# Shaping a minibinder for a rosid WD repeat protein

Our target was a WD repeat containing protein from rosids, possibly just one domain of it.

Target sequence: MSAGLQITGWPAHDSAISSILFGPDETSIFSLGSDGKILEWSLHNQGQVLWSKDCSRFCDLESSKHCRHEMALDANGRRLLATSGLVRAPIYQVRGHMNGLRTLAHAAAITTVDWHPTLPIFLTGSADNSVRVTSIL

Starting binder: GFRIKAEQNVRKKGKDFGKIPLDIEEDEDGKKNLTLKLPKVDKSIVRAILRLFAKDEDIYDNAIDNLKEIAKILGFEPIDPPKILSKN

Every structure and every effect on binding described here was computed, and none was measured.

## The binder's third strand and a nearby loop

We began with p.Leu34Lys. Leu34, in the binder's third strand, paired backbone to backbone with the target's Val133 and rested against it. When the swap was introduced, the predicted complex was far weaker, and we kept the starting binder as the working design. The variant could not be placed reliably on the target. Perhaps a charge was too costly beside a valine, where pairing strands would shut out water.

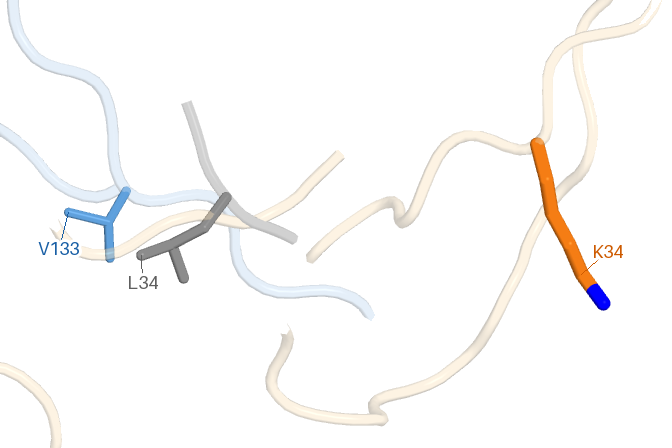
The p.Leu34Lys swap near the target's Val133, overlaid on the earlier pose, with the old side chain gray, the new one orange and the target blue. Only one of the repeated predictions is pictured each time, with dashes for its possible hydrogen bonds; a bond that most other predictions lack is treated as absent in the text.

Next came p.Asp29Asn, at a binder loop residue with no lasting hold on the target. With this swap applied, predicted binding went up, and the variant became the working design. Asn29 made no lasting contact either, and the binder's Leu50 lost touch with the target's Trp115. Removing a negative charge may have suited the loop, but the contacts did not explain the gain.

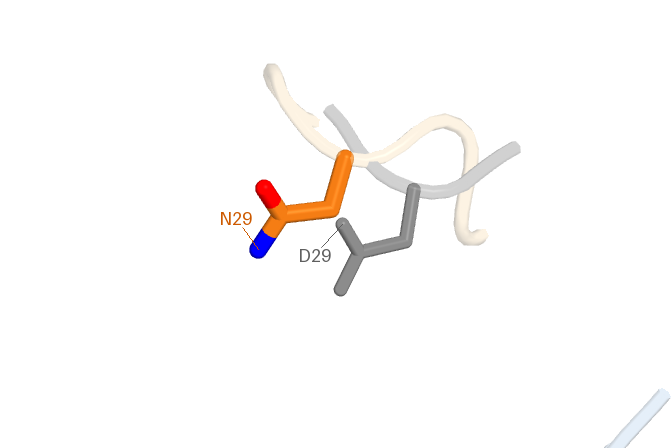
The p.Asp29Asn swap, with no target residue near enough to draw.

## The binder's first helix

The swap p.Arg47Ile replaced an arginine in the first helix that formed a salt bridge with the target's Asp114. Against the target, the variant was predicted to perform worse than the working design and was dropped. Isoleucine only grazed Asp114, so the likely cost was leaving that acid without its positive partner.

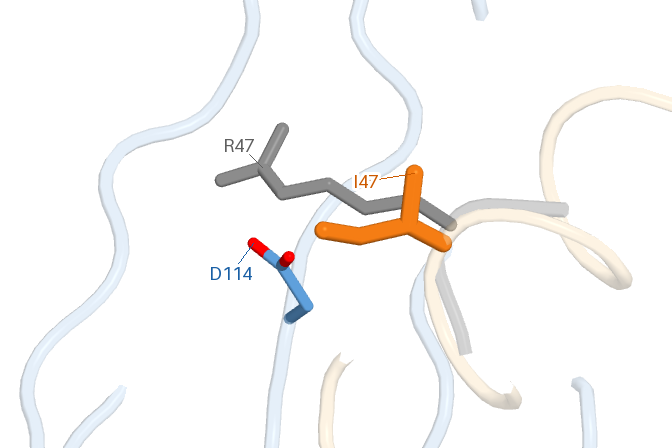
The p.Arg47Ile swap beside the target's Asp114.

One turn along, we tried p.Leu50Ile. The binder's Leu50 lay against the target's Asp114, His116, Ile121 and Leu123, and its backbone hydrogen-bonded to His116. Predicted affinity was similar, so leucine stayed. Isoleucine touched the target's Trp115, His116, Phe122 and Leu123, apparently trading one hydrophobic fit for an equivalent one.

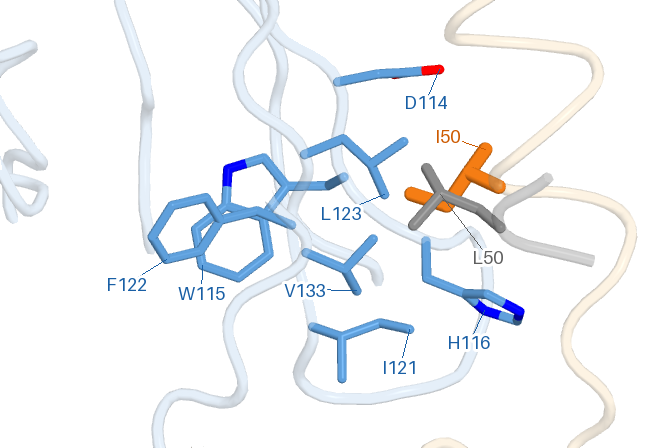
The p.Leu50Ile swap among target residues including Trp115, His116, Phe122 and Leu123.

Then p.Leu50Lys replaced that same leucine, lying between the target's acidic Asp114 and nonpolar Leu123. When lysine was introduced, the modelled complex was tighter, and this became the working design, with Asn29 retained.

Lys50 lay along the target's Asp114, Pro117 and Leu123, formed a salt bridge with Asp114 and hydrogen-bonded to the backbone of Trp115. The binder's Arg47 gave up its own bridge to Asp114, and Lys43 lost a hydrogen bond, while binder residues 32, 33 and 41 gained contacts. The site seemed to reward a side chain that could both cover nonpolar surface and donate a hydrogen bond.

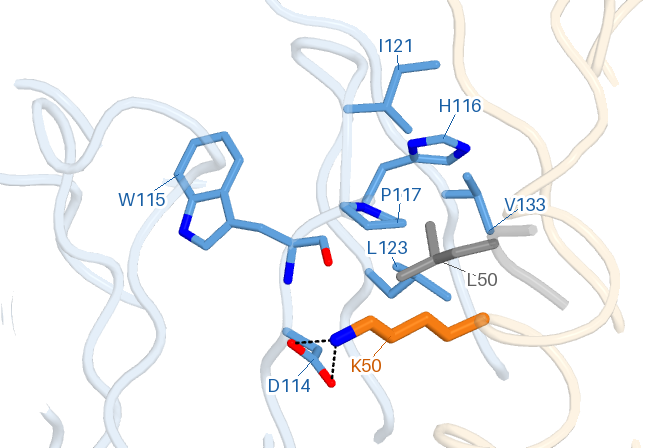
The p.Leu50Lys swap among target residues including Asp114, Trp115, Pro117 and Leu123.

## The second helix and the binder's periphery

In the second helix, p.Tyr60Phe removed a hydroxyl. The binder's Tyr60 had leaned on the target's Val133 and Ser135 and hydrogen-bonded to their backbone. With the swap applied, computed binding stayed flat, and we kept tyrosine. Phenylalanine covered target residues Val133 to Ser135 without those bonds, while the binder's Lys50 gained polar contacts with the target's Glu70 and Thr112. The ring may have sufficed, or shifts elsewhere may have compensated.

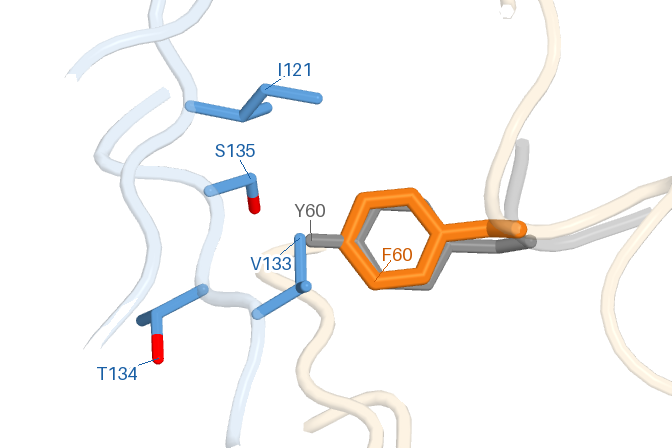
The p.Tyr60Phe swap beside the target's Ile121, Val133, Thr134 and Ser135.

Further along that helix, p.Asn66Tyr changed a residue with no regular target partner. The variant was predicted to perform on par with the working design and was set aside. Tyrosine found no partner either, and a new backbone hydrogen bond from the binder's Ala54 to the target's His116 brought no evident benefit.

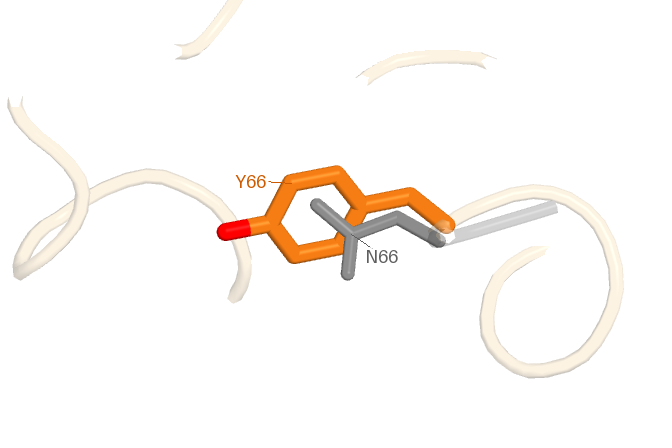
The p.Asn66Tyr swap, with no target residue in drawing range.

The swap p.Pro21Asp fell in the binder's second strand, where proline stood clear of the target. Expected affinity was similar, and proline remained. Aspartate also stayed clear, probably too distant for its charge to matter, although the binder's Tyr60 stopped leaning on the target's Ser135.

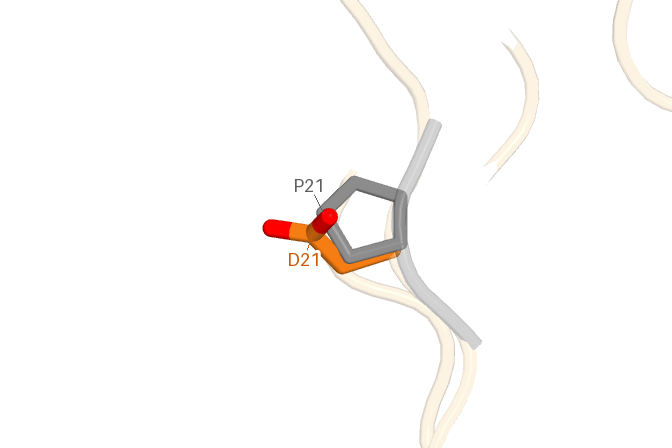
The p.Pro21Asp swap, without any nearby target residue.

With p.Phe76Tyr, we added a hydroxyl to a binder loop residue outside the interface. Once it was introduced, the predicted complex was no different, so we kept phenylalanine. The hydroxyl found nothing on the target to bond with.

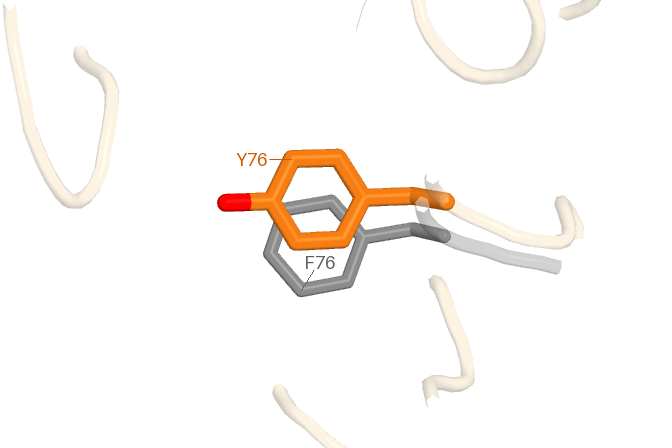
The p.Phe76Tyr swap, with no target residue close enough to show.

In the binder's first strand, p.Gln8Phe replaced a glutamine that did not engage the target. Modelled binding held level, and the swap was not retained. The ring stayed off the target too. Elsewhere, the binder's Ile49 reached the target's Leu123 while Leu34 slipped off the target's Val133, with no apparent net effect.

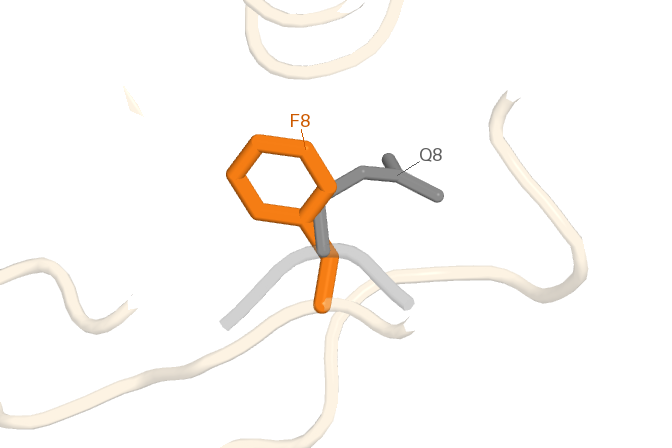
The p.Gln8Phe swap, with no target residue within reach.

The swap p.Asp58Asn neutralized another binder loop aspartate lacking a consistent target contact. Against the target, this variant was predicted to match the working design, and we left it behind. Asparagine made no contact either. The same chemistry had helped at position 29, so removing negative charge was evidently no general recipe.

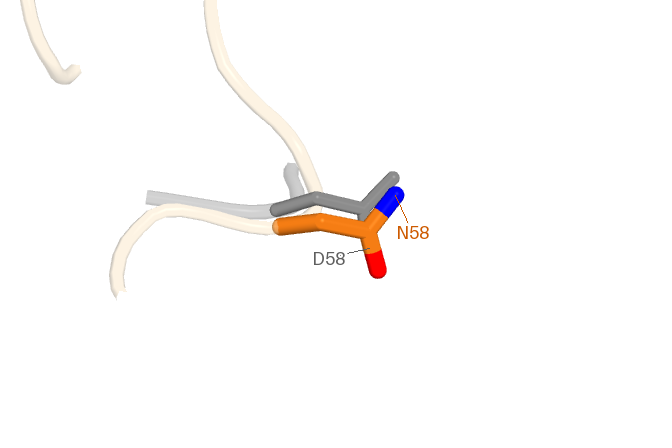
The p.Asp58Asn swap, with no neighbouring target residue to draw.

## Side chains along the pairing strand and first helix

Back in the third strand, p.Thr35Asp replaced a threonine that hydrogen-bonded to the target's Arg132. Predicted affinity was far lower, and we discarded the swap. No dependable placement on the target emerged. You might have expected an acid to welcome an arginine, but aspartate is a poor strand former and may have unsettled the backbone pairing on either side.

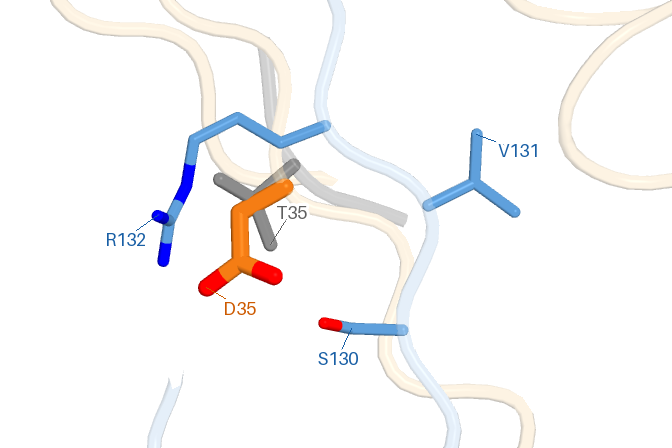
The p.Thr35Asp swap, overlaid on the earlier pose, near the target's Ser130, Val131 and Arg132.

Two residues on, p.Lys37Tyr replaced a binder lysine that hydrogen-bonded to the backbone of the target's Asp128. With tyrosine introduced, the computed complex was about as tight, and lysine stayed. The ring settled against the target's Ser130, and the binder's Asn33 lost its bond to the target's Thr134. The new packing may have offset those losses.

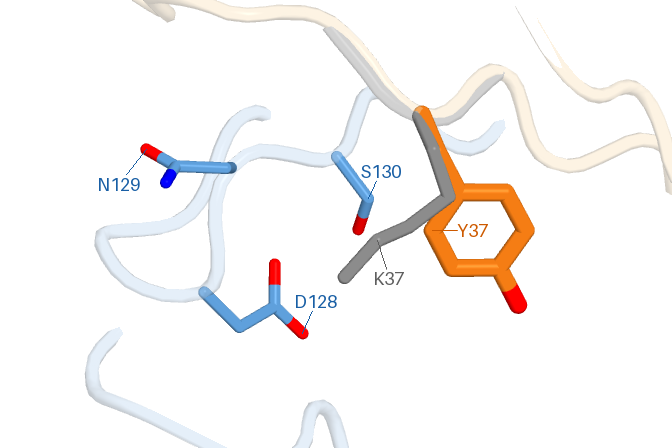
The p.Lys37Tyr swap beside the target's Asp128, Asn129 and Ser130.

In the first helix, p.Lys50His replaced the lysine bonded to the target's Asp114 and Trp115. Predicted binding stayed flat, so we kept lysine. Histidine lacked the salt bridge but still touched the target's Asp114 and Leu123 and hydrogen-bonded to the Trp115 backbone. That bond, which leucine and isoleucine side chains could not make, may have mattered more than charge, though new binder contacts with the target's His116 and Asn129 could also have compensated.

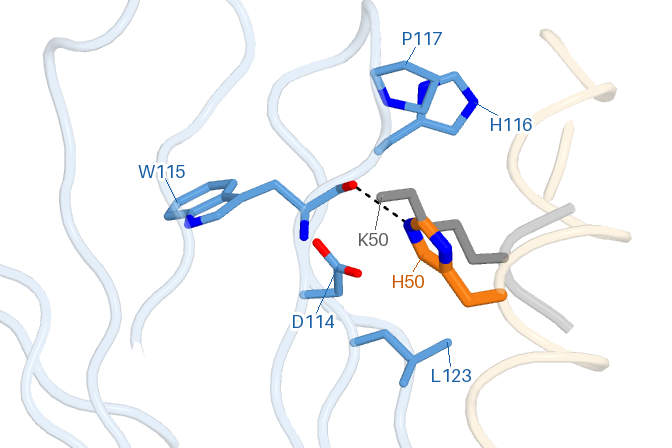
The p.Lys50His swap among the target's Asp114, Trp115, His116, Pro117 and Leu123.

The next step, p.Phe53Thr, removed a ring from that helix. The binder's Phe53 rested on the target's Val133, and its backbone hydrogen-bonded to the target's His116. The variant was expected to perform about as well as the working design and was not adopted. Threonine kept the backbone bond and lost the Val133 contact. Meanwhile, the binder's Val46 and Ile49 reached the target's Val131 and Leu123, respectively, perhaps making up the difference.

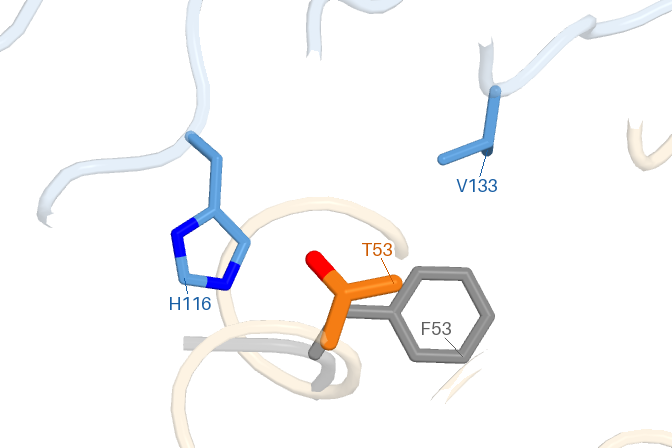
The p.Phe53Thr swap near the target's His116 and Val133.

With p.Thr35Met, we revisited the strand threonine bonded to the target's Arg132. Modelled affinity was similar, and threonine remained. Methionine stretched across the target's Ser130 and Arg132, while the binder's Asn33 switched its hydrogen bond from Thr134 to Arg132. Threonine's own bond was therefore replaceable, suggesting that the trouble with aspartate lay in its charge or its poor fit to a strand.

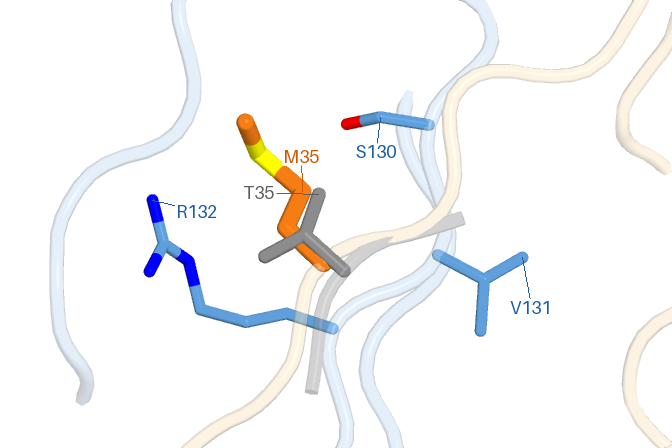
The p.Thr35Met swap beside the target's Ser130, Val131 and Arg132.

Next door, p.Leu34Ala trimmed the binder leucine resting on the target's Val133. When alanine was introduced, the predicted complex was essentially unchanged in strength, and we kept leucine. Alanine lost the packing but preserved the backbone pairing with Val133. Bulk seemed dispensable here, which pointed to lysine's charge or length as the earlier problem.

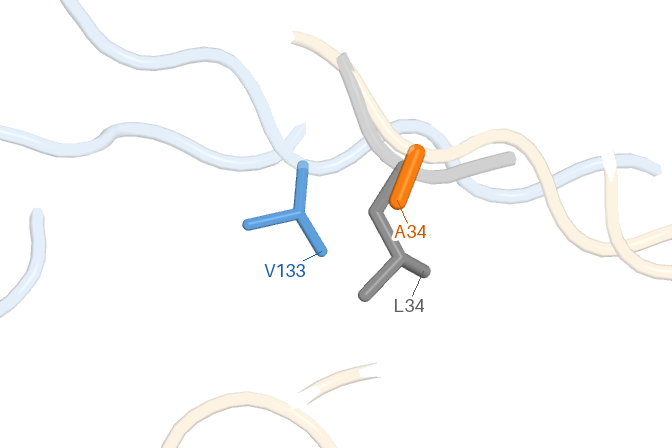
The p.Leu34Ala swap beside the target's Val133.

The swap p.Lys50Arg again replaced the binder lysine engaging the target's Asp114 and Trp115. Computed binding neither rose nor fell appreciably, and lysine stayed. Arginine reproduced the salt bridge, the hydrogen bond and the packing against the target's Pro117 and Leu123, which probably explained the tie.

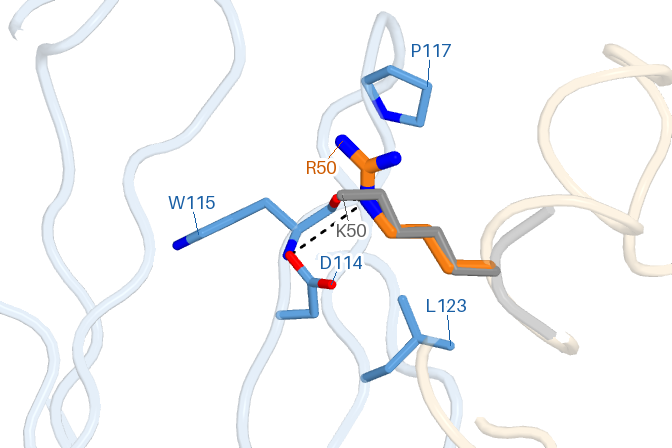
The p.Lys50Arg swap among the target's Asp114, Trp115, Pro117 and Leu123.

Beside it, p.Ile49Gly stripped away a binder side chain that lay against the target's Val131. The variant was predicted to perform far worse than the working design and was dropped. Glycine only brushed the target's Leu123, and the binder's Leu34 and Lys43 lost their packing against the target's Val133 and Thr112, respectively. Glycine probably both left a cavity and loosened the helix, and this step could not separate those effects.

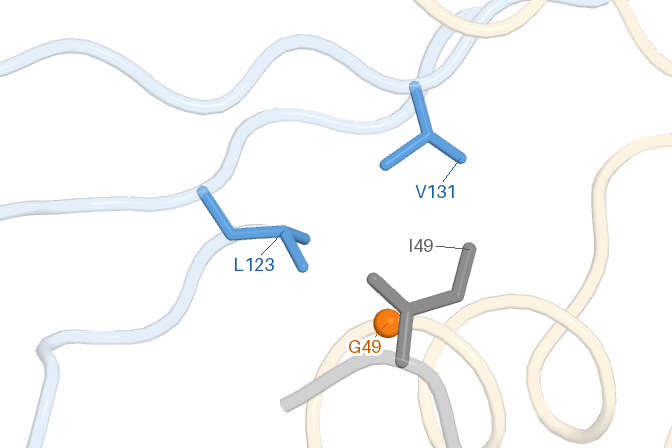
The p.Ile49Gly swap near the target's Leu123 and Val131.

## What this target wants

The best design overall was p.Asp29Asn+p.Leu50Lys. It was predicted to bind far better than the starting binder, with a confidently modelled interface.

Final binder: GFRIKAEQNVRKKGKDFGKIPLDIEEDENGKKNLTLKLPKVDKSIVRAIKRLFAKDEDIYDNAIDNLKEIAKILGFEPIDPPKILSKN

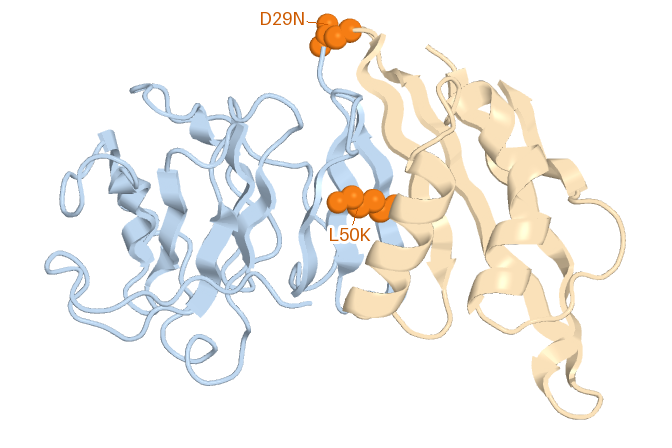
The whole final complex, with the target pale blue, the binder pale orange and the changed side chains Asn29 and Lys50 as orange spheres.

The predictions favored a binder strand whose residues 32, 34, 36 and 38 paired with the backbone of the target's Ser135, Val133, Val131 and Asn129. Along it, they accepted leucine or alanine at 34, threonine or methionine at 35, and lysine or tyrosine at 37.

In the first helix, they favored nonpolar bulk at 49 against the target's Val131, with the binder's Val41 and Val46 covering neighbouring surface and Lys43 meeting the target's Glu70. Position 50 did best with lysine, arginine or histidine, each touching the target's Asp114 and Leu123 and hydrogen-bonding to the Trp115 backbone. Position 53 tolerated losing its ring, and 60 its hydroxyl. Away from the interface, only Asn29 helped, for reasons that remained unclear.

The predictions argued most strongly against lysine at 34, aspartate at 35 and glycine at 49. They also disfavored isoleucine at 47, at least while Arg47 provided the salt bridge to the target's Asp114.